# Fitting a helical minibinder to a Bacillales acetyltransferase

The starting design is a 94-residue minibinder whose four helices lie against a largely helical, hydrophobic surface of an acetyltransferase from Bacillales. All structures and outcomes here are computed predictions, untested by experiment.

Target sequence: MMKKKFLYELYLSIFNHLFNHLPSYTFRHFLYKRVGKMKIGNKTNIQMGMKIYKPWGIEVGRNTVINNNVVLDGRGKLLIGDNVNISPYVKIYTAEHDVNGSLFDYVEAMVRIEDYAWVSTGSIVLPGVTIGKGAVVASGAVVSKDVDPFTIVGGVPAKKIGTRSTNLNYSLNYRKYFH

Starting binder: EDEELDEVLEFVMSIYKAFLELFGDGDFDDDSADEFADAIFEALDELVKESGDPEEEEDFEEFFESISEETYRRLAKLFIKAFKKAARRLELLR

The two are predicted to dock like this:
Amino acid sequence: MMKKKFLYELYLSIFNHLFNHLPSYTFRHFLYKRVGKMKIGNKTNIQMGMKIYKPWGIEVGRNTVINNNVVLDGRGKLLIGDNVNISPYVKIYTAEHDVNGSLFDYVEAMVRIEDYAWVSTGSIVLPGVTIGKGAVVASGAVVSKDVDPFTIVGGVPAKKIGTRSTNLNYSLNYRKYFH
Amino acid sequence: EDEELDEVLEFVMSIYKAFLELFGDGDFDDDSADEFADAIFEALDELVKESGDPEEEEDFEEFFESISEETYRRLAKLFIKAFKKAARRLELLR
């Protein structure tokens, strides 16, 4: 039991202090897929600096970009769709401690980021949230409630501030070397 | 218990055992670093073959052939540094 915890902490340390800084996107994807058992769709790009928890609880669709220094948390399951943009320094949590728990209770809740969603720089997505198709989370927002499709939210806590065009036909498949 | 957890722990255990054999007494030299890097790549190759996916075998081989000897040695040193840091930290926790 103590050895399992030690090995898991070593595993996370390897990902979060070594694998995430390798400049080859092909090798990083191989490591996330095979050592991390993370499901990653075709033409998806995971940039450098990512911090990860329980990578086998994470699924990422096709043509999605995970920008630099993002936190992805698979402990409560994280499902990211196709053509999603996760901007730099975004943090997505699927586990937390309940502030009203008398024993510092641990809770897990799935997060879904639907197709074409755009989660902007520095935003935080909290456990249990669904970000609907084509939704936009403005920079620096803290999302504690579901976001309807094609809705723009912002602020802390995030609230609706606008709507987005439903005519989304792009494909996200760019990459930057050494990112 | 999570089956994926057990599989990832087996991978890490094999690398950790190799690390202890090479550096358990605190001794370190360049030959031991090369042996540790070989152990890591052998463990990765085993994972690739267990997948049974010919595309992944090809991708891994292309990556391995594409890296320079200098890059290989740098990766080995980074692995050693990470394992030493982890071992030291856990020793302090005990």

The binder's first helix lays Leu9, Val12 and Tyr16 along the target stretch from Lys4 to Tyr11, while its acidic residues pair with target lysines. Helices 2 and 3 cover target Phe27, Phe30 and Arg34, and helix 4 meets target Phe6, Leu10, Ile14 and Leu18. Each trial edits the running best, which is initially this design.

## Glu4→Tyr + Phe41→Leu

What happens when helix 1 gains an aromatic ring and helix 2 gives one up? Predicted affinity falls. Binder Glu4 rests against target Lys37 and Trp56, while binder Phe41 only grazes target Phe27. The variant cannot be placed reliably on the target, so contacts cannot explain the loss or assign it to either edit.

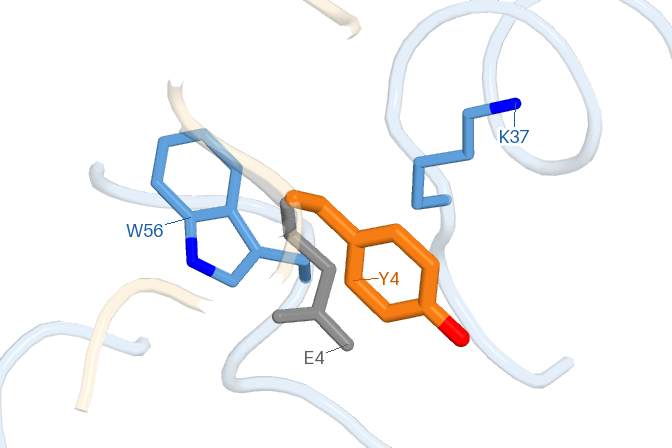
Glu4→Tyr beside target Lys37 and Trp56, with the old side chain gray, the new one orange and target residues blue. Throughout, dashed lines are the polar contacts of just the one model drawn; the text counts only contacts that most of the models share.

## Ser51→Gly

How does glycine fare in helix 2? It brings a predicted loss. Binder Ser51 lies against target Arg34, whereas the variant's placement is uncertain. Glycine removes the contacting side chain and tends to loosen helices, and either could matter.

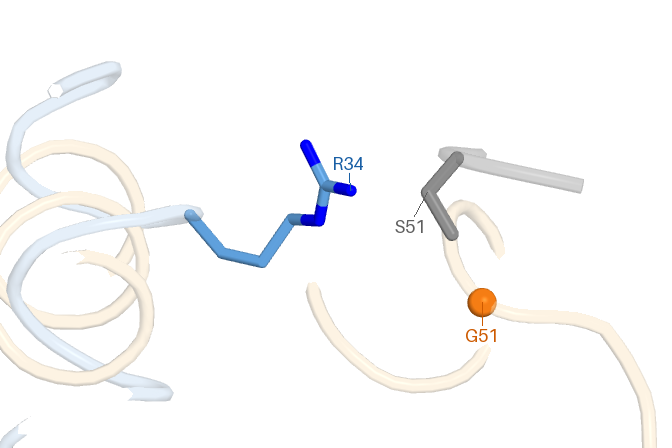
Ser51→Gly, overlaid on the earlier pose beside target Arg34.

## Glu1→Gln + Val48→Trp

What comes of a neutral first side chain and more bulk in helix 2? Predicted binding is weaker. Binder Glu1 forms a salt bridge with target Lys4, and binder Val48 touches target Phe30. No dependable arrangement emerges after the edits. Tryptophan may crowd the target's ring, though the missing charge could also contribute.

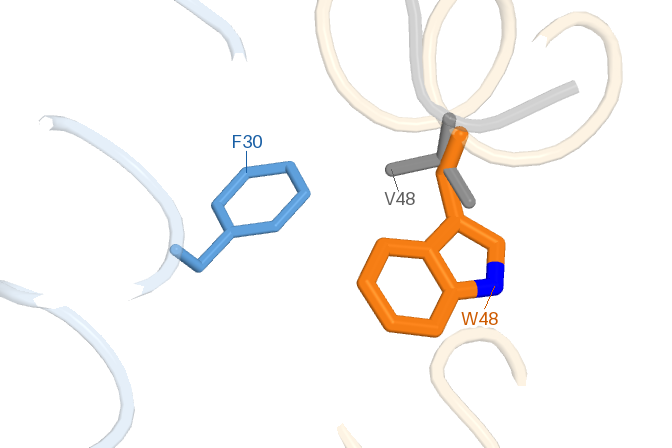
Val48→Trp, overlaid on the earlier pose beside target Phe30.

## Phe11→His + Glu56→Tyr

How do polar rings suit helices 1 and 3? The predicted effect is negative. Binder Phe11 covers target Val35, and binder Glu56 pairs with target Arg34. The edits make a hydrophobic contact more polar and remove a salt bridge's acid. Both are plausible costs, but the new complex is too uncertain to inspect.

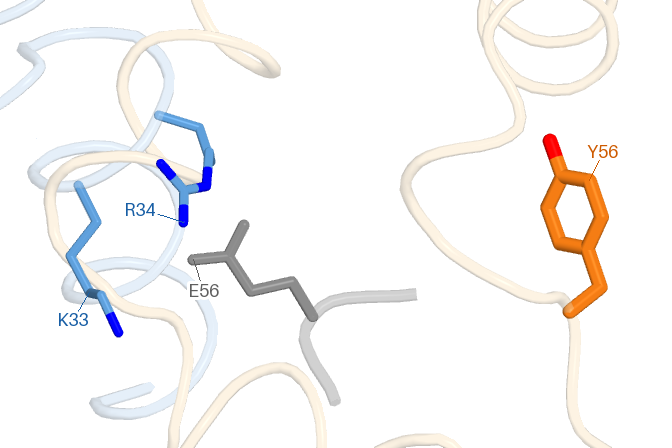
Glu56→Tyr, overlaid on the earlier pose near target Lys33 and Arg34.

## Val12→Thr

Does swapping a methyl for a hydroxyl in helix 1 matter? Predicted affinity is about unchanged, and the edit is not kept. Binder Val12 contacts target Leu10 and Tyr11, and threonine keeps both while adding target Leu7. Its similar branched shape probably preserves the fit.

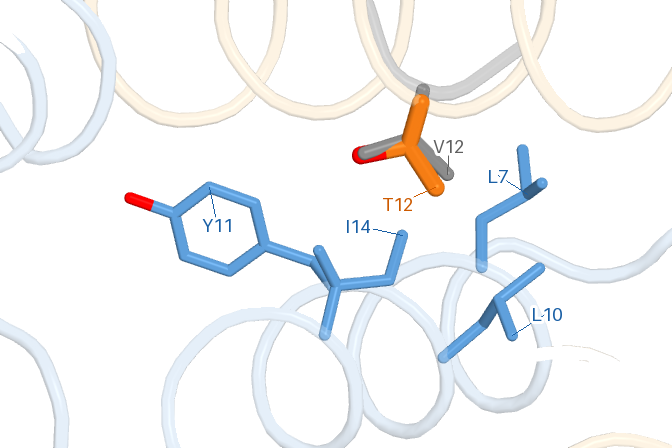
Val12→Thr among target Leu7, Leu10, Tyr11 and Ile14.

## Leu9→Glu

What does an acid do one turn earlier? The variant is predicted to bind worse. Binder Leu9 nestles among target Lys4, Leu7 and Tyr8, and with glutamate the binder finds no convincing position. Despite the nearby lysine, this spot seems to need a nonpolar side chain.

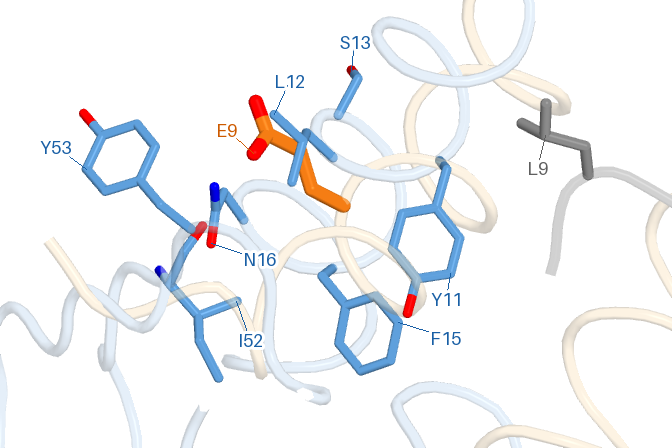
Leu9→Glu, overlaid on the earlier pose, with target residues including Tyr11, Leu12, Phe15 and Tyr53.

## Glu1→Gln + Leu47→Ala

And if glutamine at the first position accompanies a shorter side chain in helix 2? Predicted affinity drops, leaving the starting design as the running best. The edits remove the charge that pairs with target Lys4 and trim the leucine that reaches target Val35. With no trustworthy structure and neither edit tried alone, their shares remain unknown.

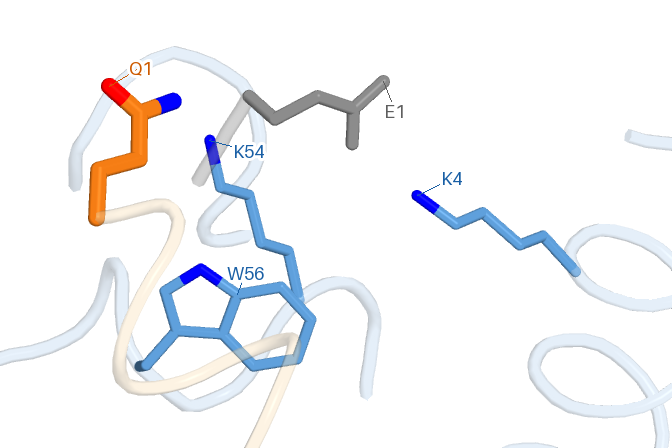
Glu1→Gln, overlaid on the earlier pose near target Lys4, Lys54 and Trp56.

## Leu75→Ile + Ala82→Ile

What follows from placing two isoleucines in helix 4? There is a large predicted gain, and this becomes the running best. Binder Leu75 only brushes target Leu22, whereas Ile75 settles against it. Binder Ala82 has no lasting contact, but Ile82 reaches target Ile14 and Leu18.

Elsewhere, binder Val12 and Phe79 pick up target Ile14, and binder Ala86 meets target Phe6. The pair appears to fill spare room along a hydrophobic surface, although neither edit can be credited alone.

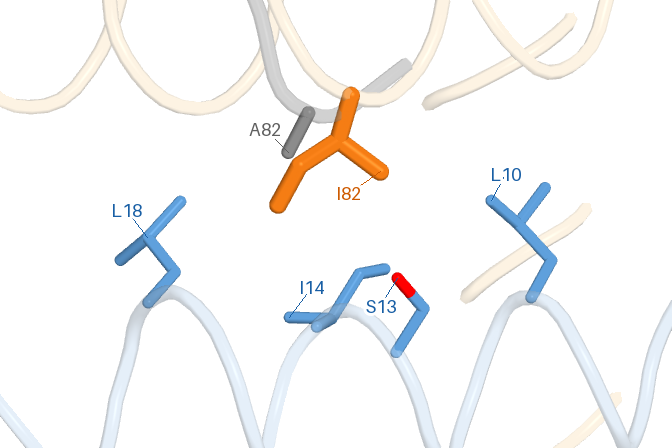
Ala82→Ile among target Leu10, Ser13, Ile14 and Leu18.

## Leu47→Gln + Phe79→Leu

How does the design respond to an amide in helix 2 and one less ring in helix 4? Predicted affinity falls sharply. Binder Leu47 contacts target Val35, but glutamine merely skims target Phe30 and Arg34. Binder Leu79 keeps target Ile14 and Leu18 yet loses the ring's contact with target Phe19. Binder Val12 also parts from target Ile14, and binder Ile82 from target Leu18, suggesting that the hydrophobic fit loosens more widely.

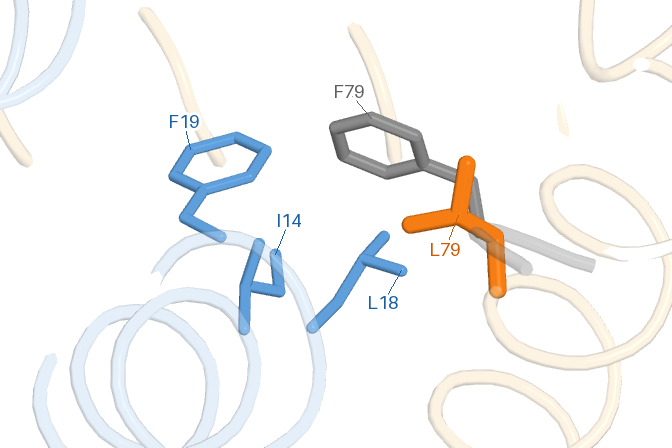
Phe79→Leu beside target Ile14, Leu18 and Phe19.

## Leu5→Lys

What about a positive charge early in helix 1? Predicted binding weakens. Both side chains touch target Trp56, but binder Val8 loses target Lys37 and binder Ala86 loses target Leu10. A lysine near the target's own lysines may nudge the binder out of its seat.

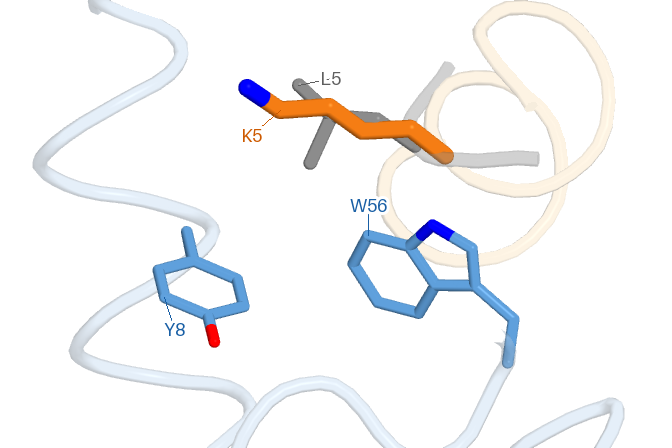
Leu5→Lys beside target Tyr8 and Trp56.

## Glu56→Asp + Phe63→Tyr

Do two conservative edits in helix 3 make a difference? The predicted effect is positive, and both join the running best. Like the glutamate, binder Asp56 touches target Phe30 and forms a salt bridge with target Arg34. Binder Tyr63 retains the phenylalanine's contacts with target Ser24 and Phe27. The partners are unchanged, so they do not explain the gain.

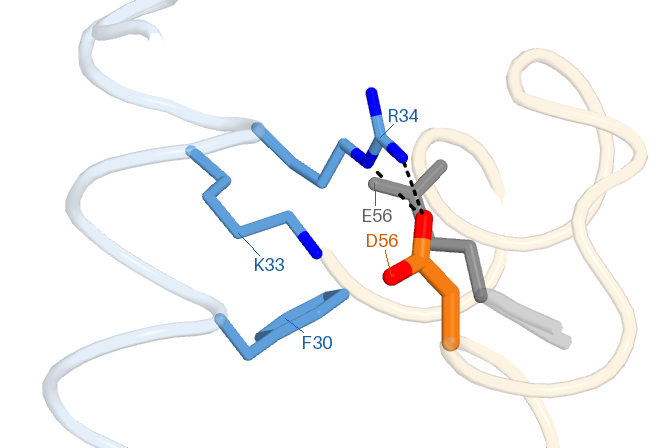
Glu56→Asp beside target Phe30, Lys33 and Arg34.

## Val48→Ala

What happens when this helix 2 position shrinks? Predicted affinity rises, and the edit is carried forward. Alanine still touches target Phe30. In helix 1, binder Leu5 takes over target Lys4 from binder Leu9, which gains target Tyr11, while binder Glu7 loses its salt bridge to target Lys37.

Alanine favors helices and may let the binder settle more comfortably. Limited room here would also fit the earlier loss involving tryptophan.

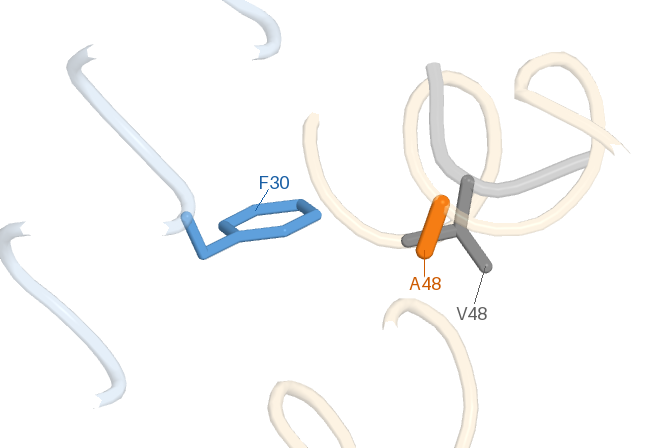
Val48→Ala beside target Phe30.

## Val12→Thr + Leu90→Phe

How does threonine in helix 1 combine with a new ring in helix 4? This variant is predicted to bind far worse. The binder shifts, and its Thr12 keeps target Leu10 but loses Tyr11 and Ile14. Binder Leu90 touches target Phe6, whereas Phe90 finds no stable partner. The salt bridge from binder Asp6 to target Lys4 also disappears.

Threonine's earlier neutrality casts suspicion on the phenylalanine. However, binder Val12 has since gained a hydrophobic neighbor, so a hydroxyl may now cost more.

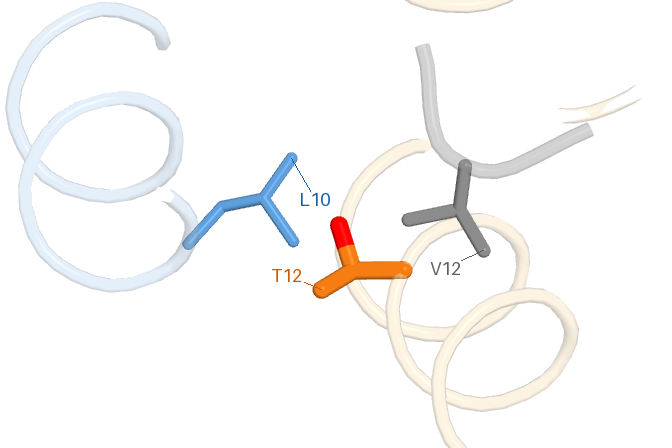
Val12→Thr beside target Leu10, with the old binder overlaid on the new pose.

## Phe19→Tyr

What does an added hydroxyl do farther along helix 1? It causes a large predicted loss. Neither ring makes sustained contact with the target, yet binder Leu5, Leu9 and Tyr16 lose target Lys4, Tyr11 and Phe6, respectively. The effect seems indirect, perhaps through the internal packing that positions helix 1.

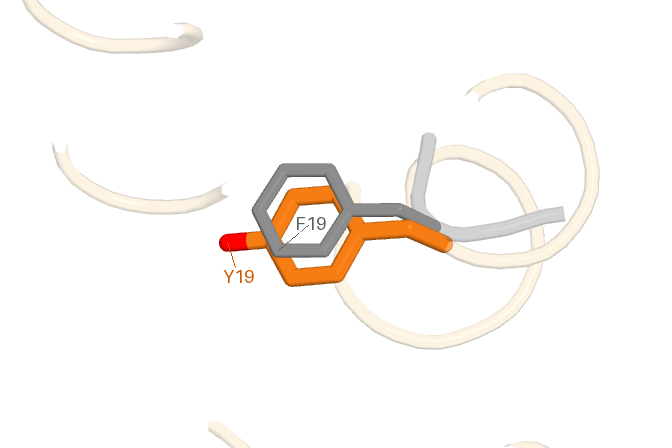
Phe19→Tyr, with no target residue near enough to draw.

## Phe28→Ile + Ala86→Glu

How does a loop edit fare alongside an acid in helix 4? Predicted binding is much weaker. Binder Phe28 has no regular target partner, while binder Ala86 sits against target Phe6. The variant's position is unresolved. A charge against that ring is probably costly, though the loop edit may also disturb the fold.

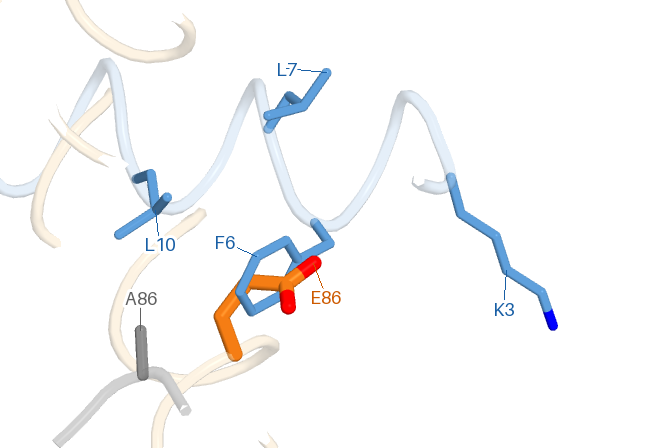
Ala86→Glu, overlaid on the earlier pose near target Lys3, Phe6, Leu7 and Leu10.

## Ala86→Asp

What of a shorter acid there, on its own? Predicted affinity falls steeply. The methyl group facing target Phe6 becomes a charged side chain, and no reliable complex results. The likely costs are stripping water from that charge and aspartate's poor fit within a helix.

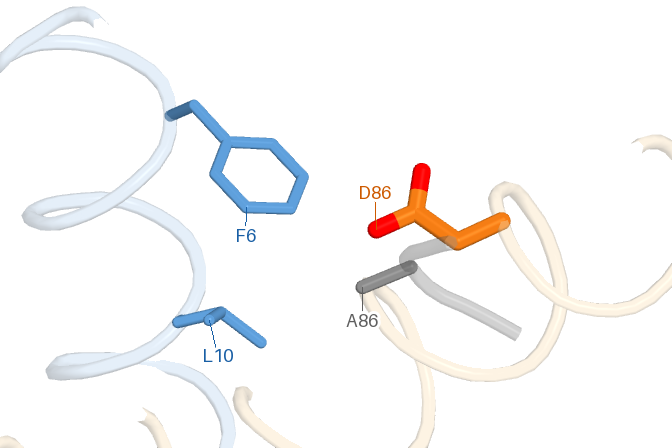
Ala86→Asp, overlaid on the earlier pose beside target Phe6 and Leu10.

## Leu5→Glu + Ala86→Asp

What if that aspartate comes with another acid in helix 1? The predicted effect is strongly negative. Binder Leu5 lies against target Lys4 and Trp56, and binder Ala86 against target Phe6, but where their replacements sit is unclear. Since aspartate alone produces a large loss, this says little about the glutamate.

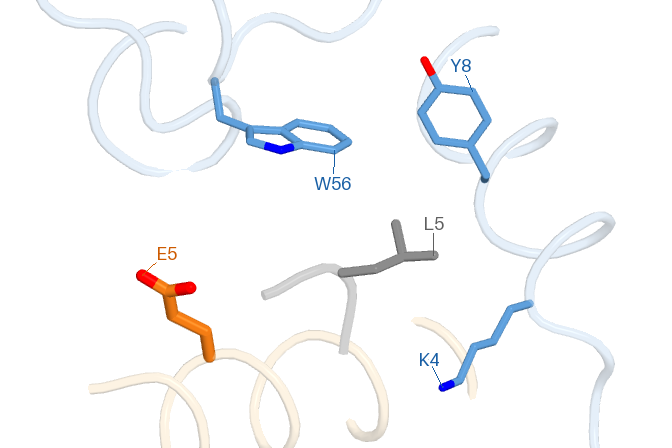
Leu5→Glu, overlaid on the earlier pose near target Lys4, Tyr8 and Trp56.

## Tyr16→Val + Leu93→Met

How do valine in helix 1 and methionine at the end of helix 4 compare with the running best? They give a large predicted loss. Binder Tyr16 spans target Met2, Phe6 and Leu10, while binder Leu93 has no persistent contact. Valine probably cannot cover the same surface, though the edits come together and the variant's placement is doubtful.

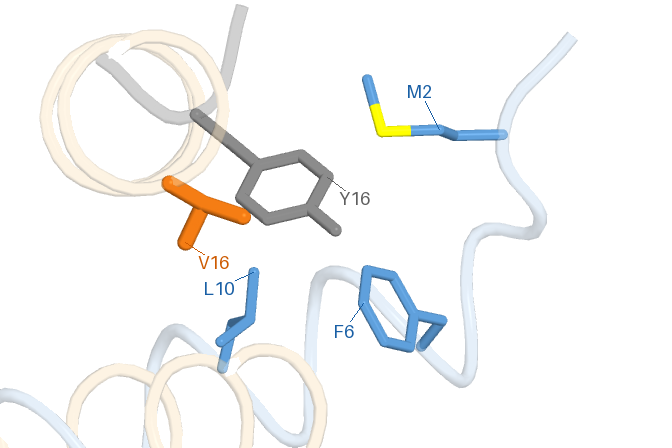
Tyr16→Val, overlaid on the earlier pose near target Met2, Phe6 and Leu10.

## The resulting design and what the target wants

The overall best carries Val48→Ala + Glu56→Asp + Phe63→Tyr + Leu75→Ile + Ala82→Ile. It is predicted to bind far better than the start, with a confidently modelled interface.

Final binder: EDEELDEVLEFVMSIYKAFLELFGDGDFDDDSADEFADAIFEALDELAKESGDPEDEEDFEEYFESISEETYRRIAKLFIKIFKKAARRLELLR

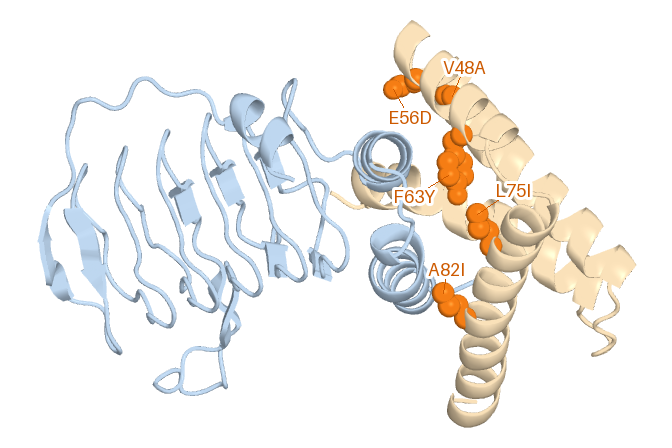
The final complex, with the target pale blue, the binder pale orange and side chains that differ from the start as orange spheres.

The predictions favor close hydrophobic coverage of the target helix running from Phe6 through Phe19. Binder Leu9, Val12 and Tyr16 supply it from helix 1, and Phe79, Ile82, Phe83, Ala86 and Leu90 from helix 4. Isoleucines at binder positions 75 and 82 are favored together, and paired edits suggest keeping the rings at 16 and 79.

Around target Phe27, Phe30 and Arg34, the favored binder has alanine at 48, serine at 51, and aspartate at 56 together with tyrosine at 63.

The predictions argue against glutamate at binder position 9, lysine at 5, glycine at 51 and especially an acid at 86. They also favor keeping binder Phe19, which appears to support the interface without being part of it.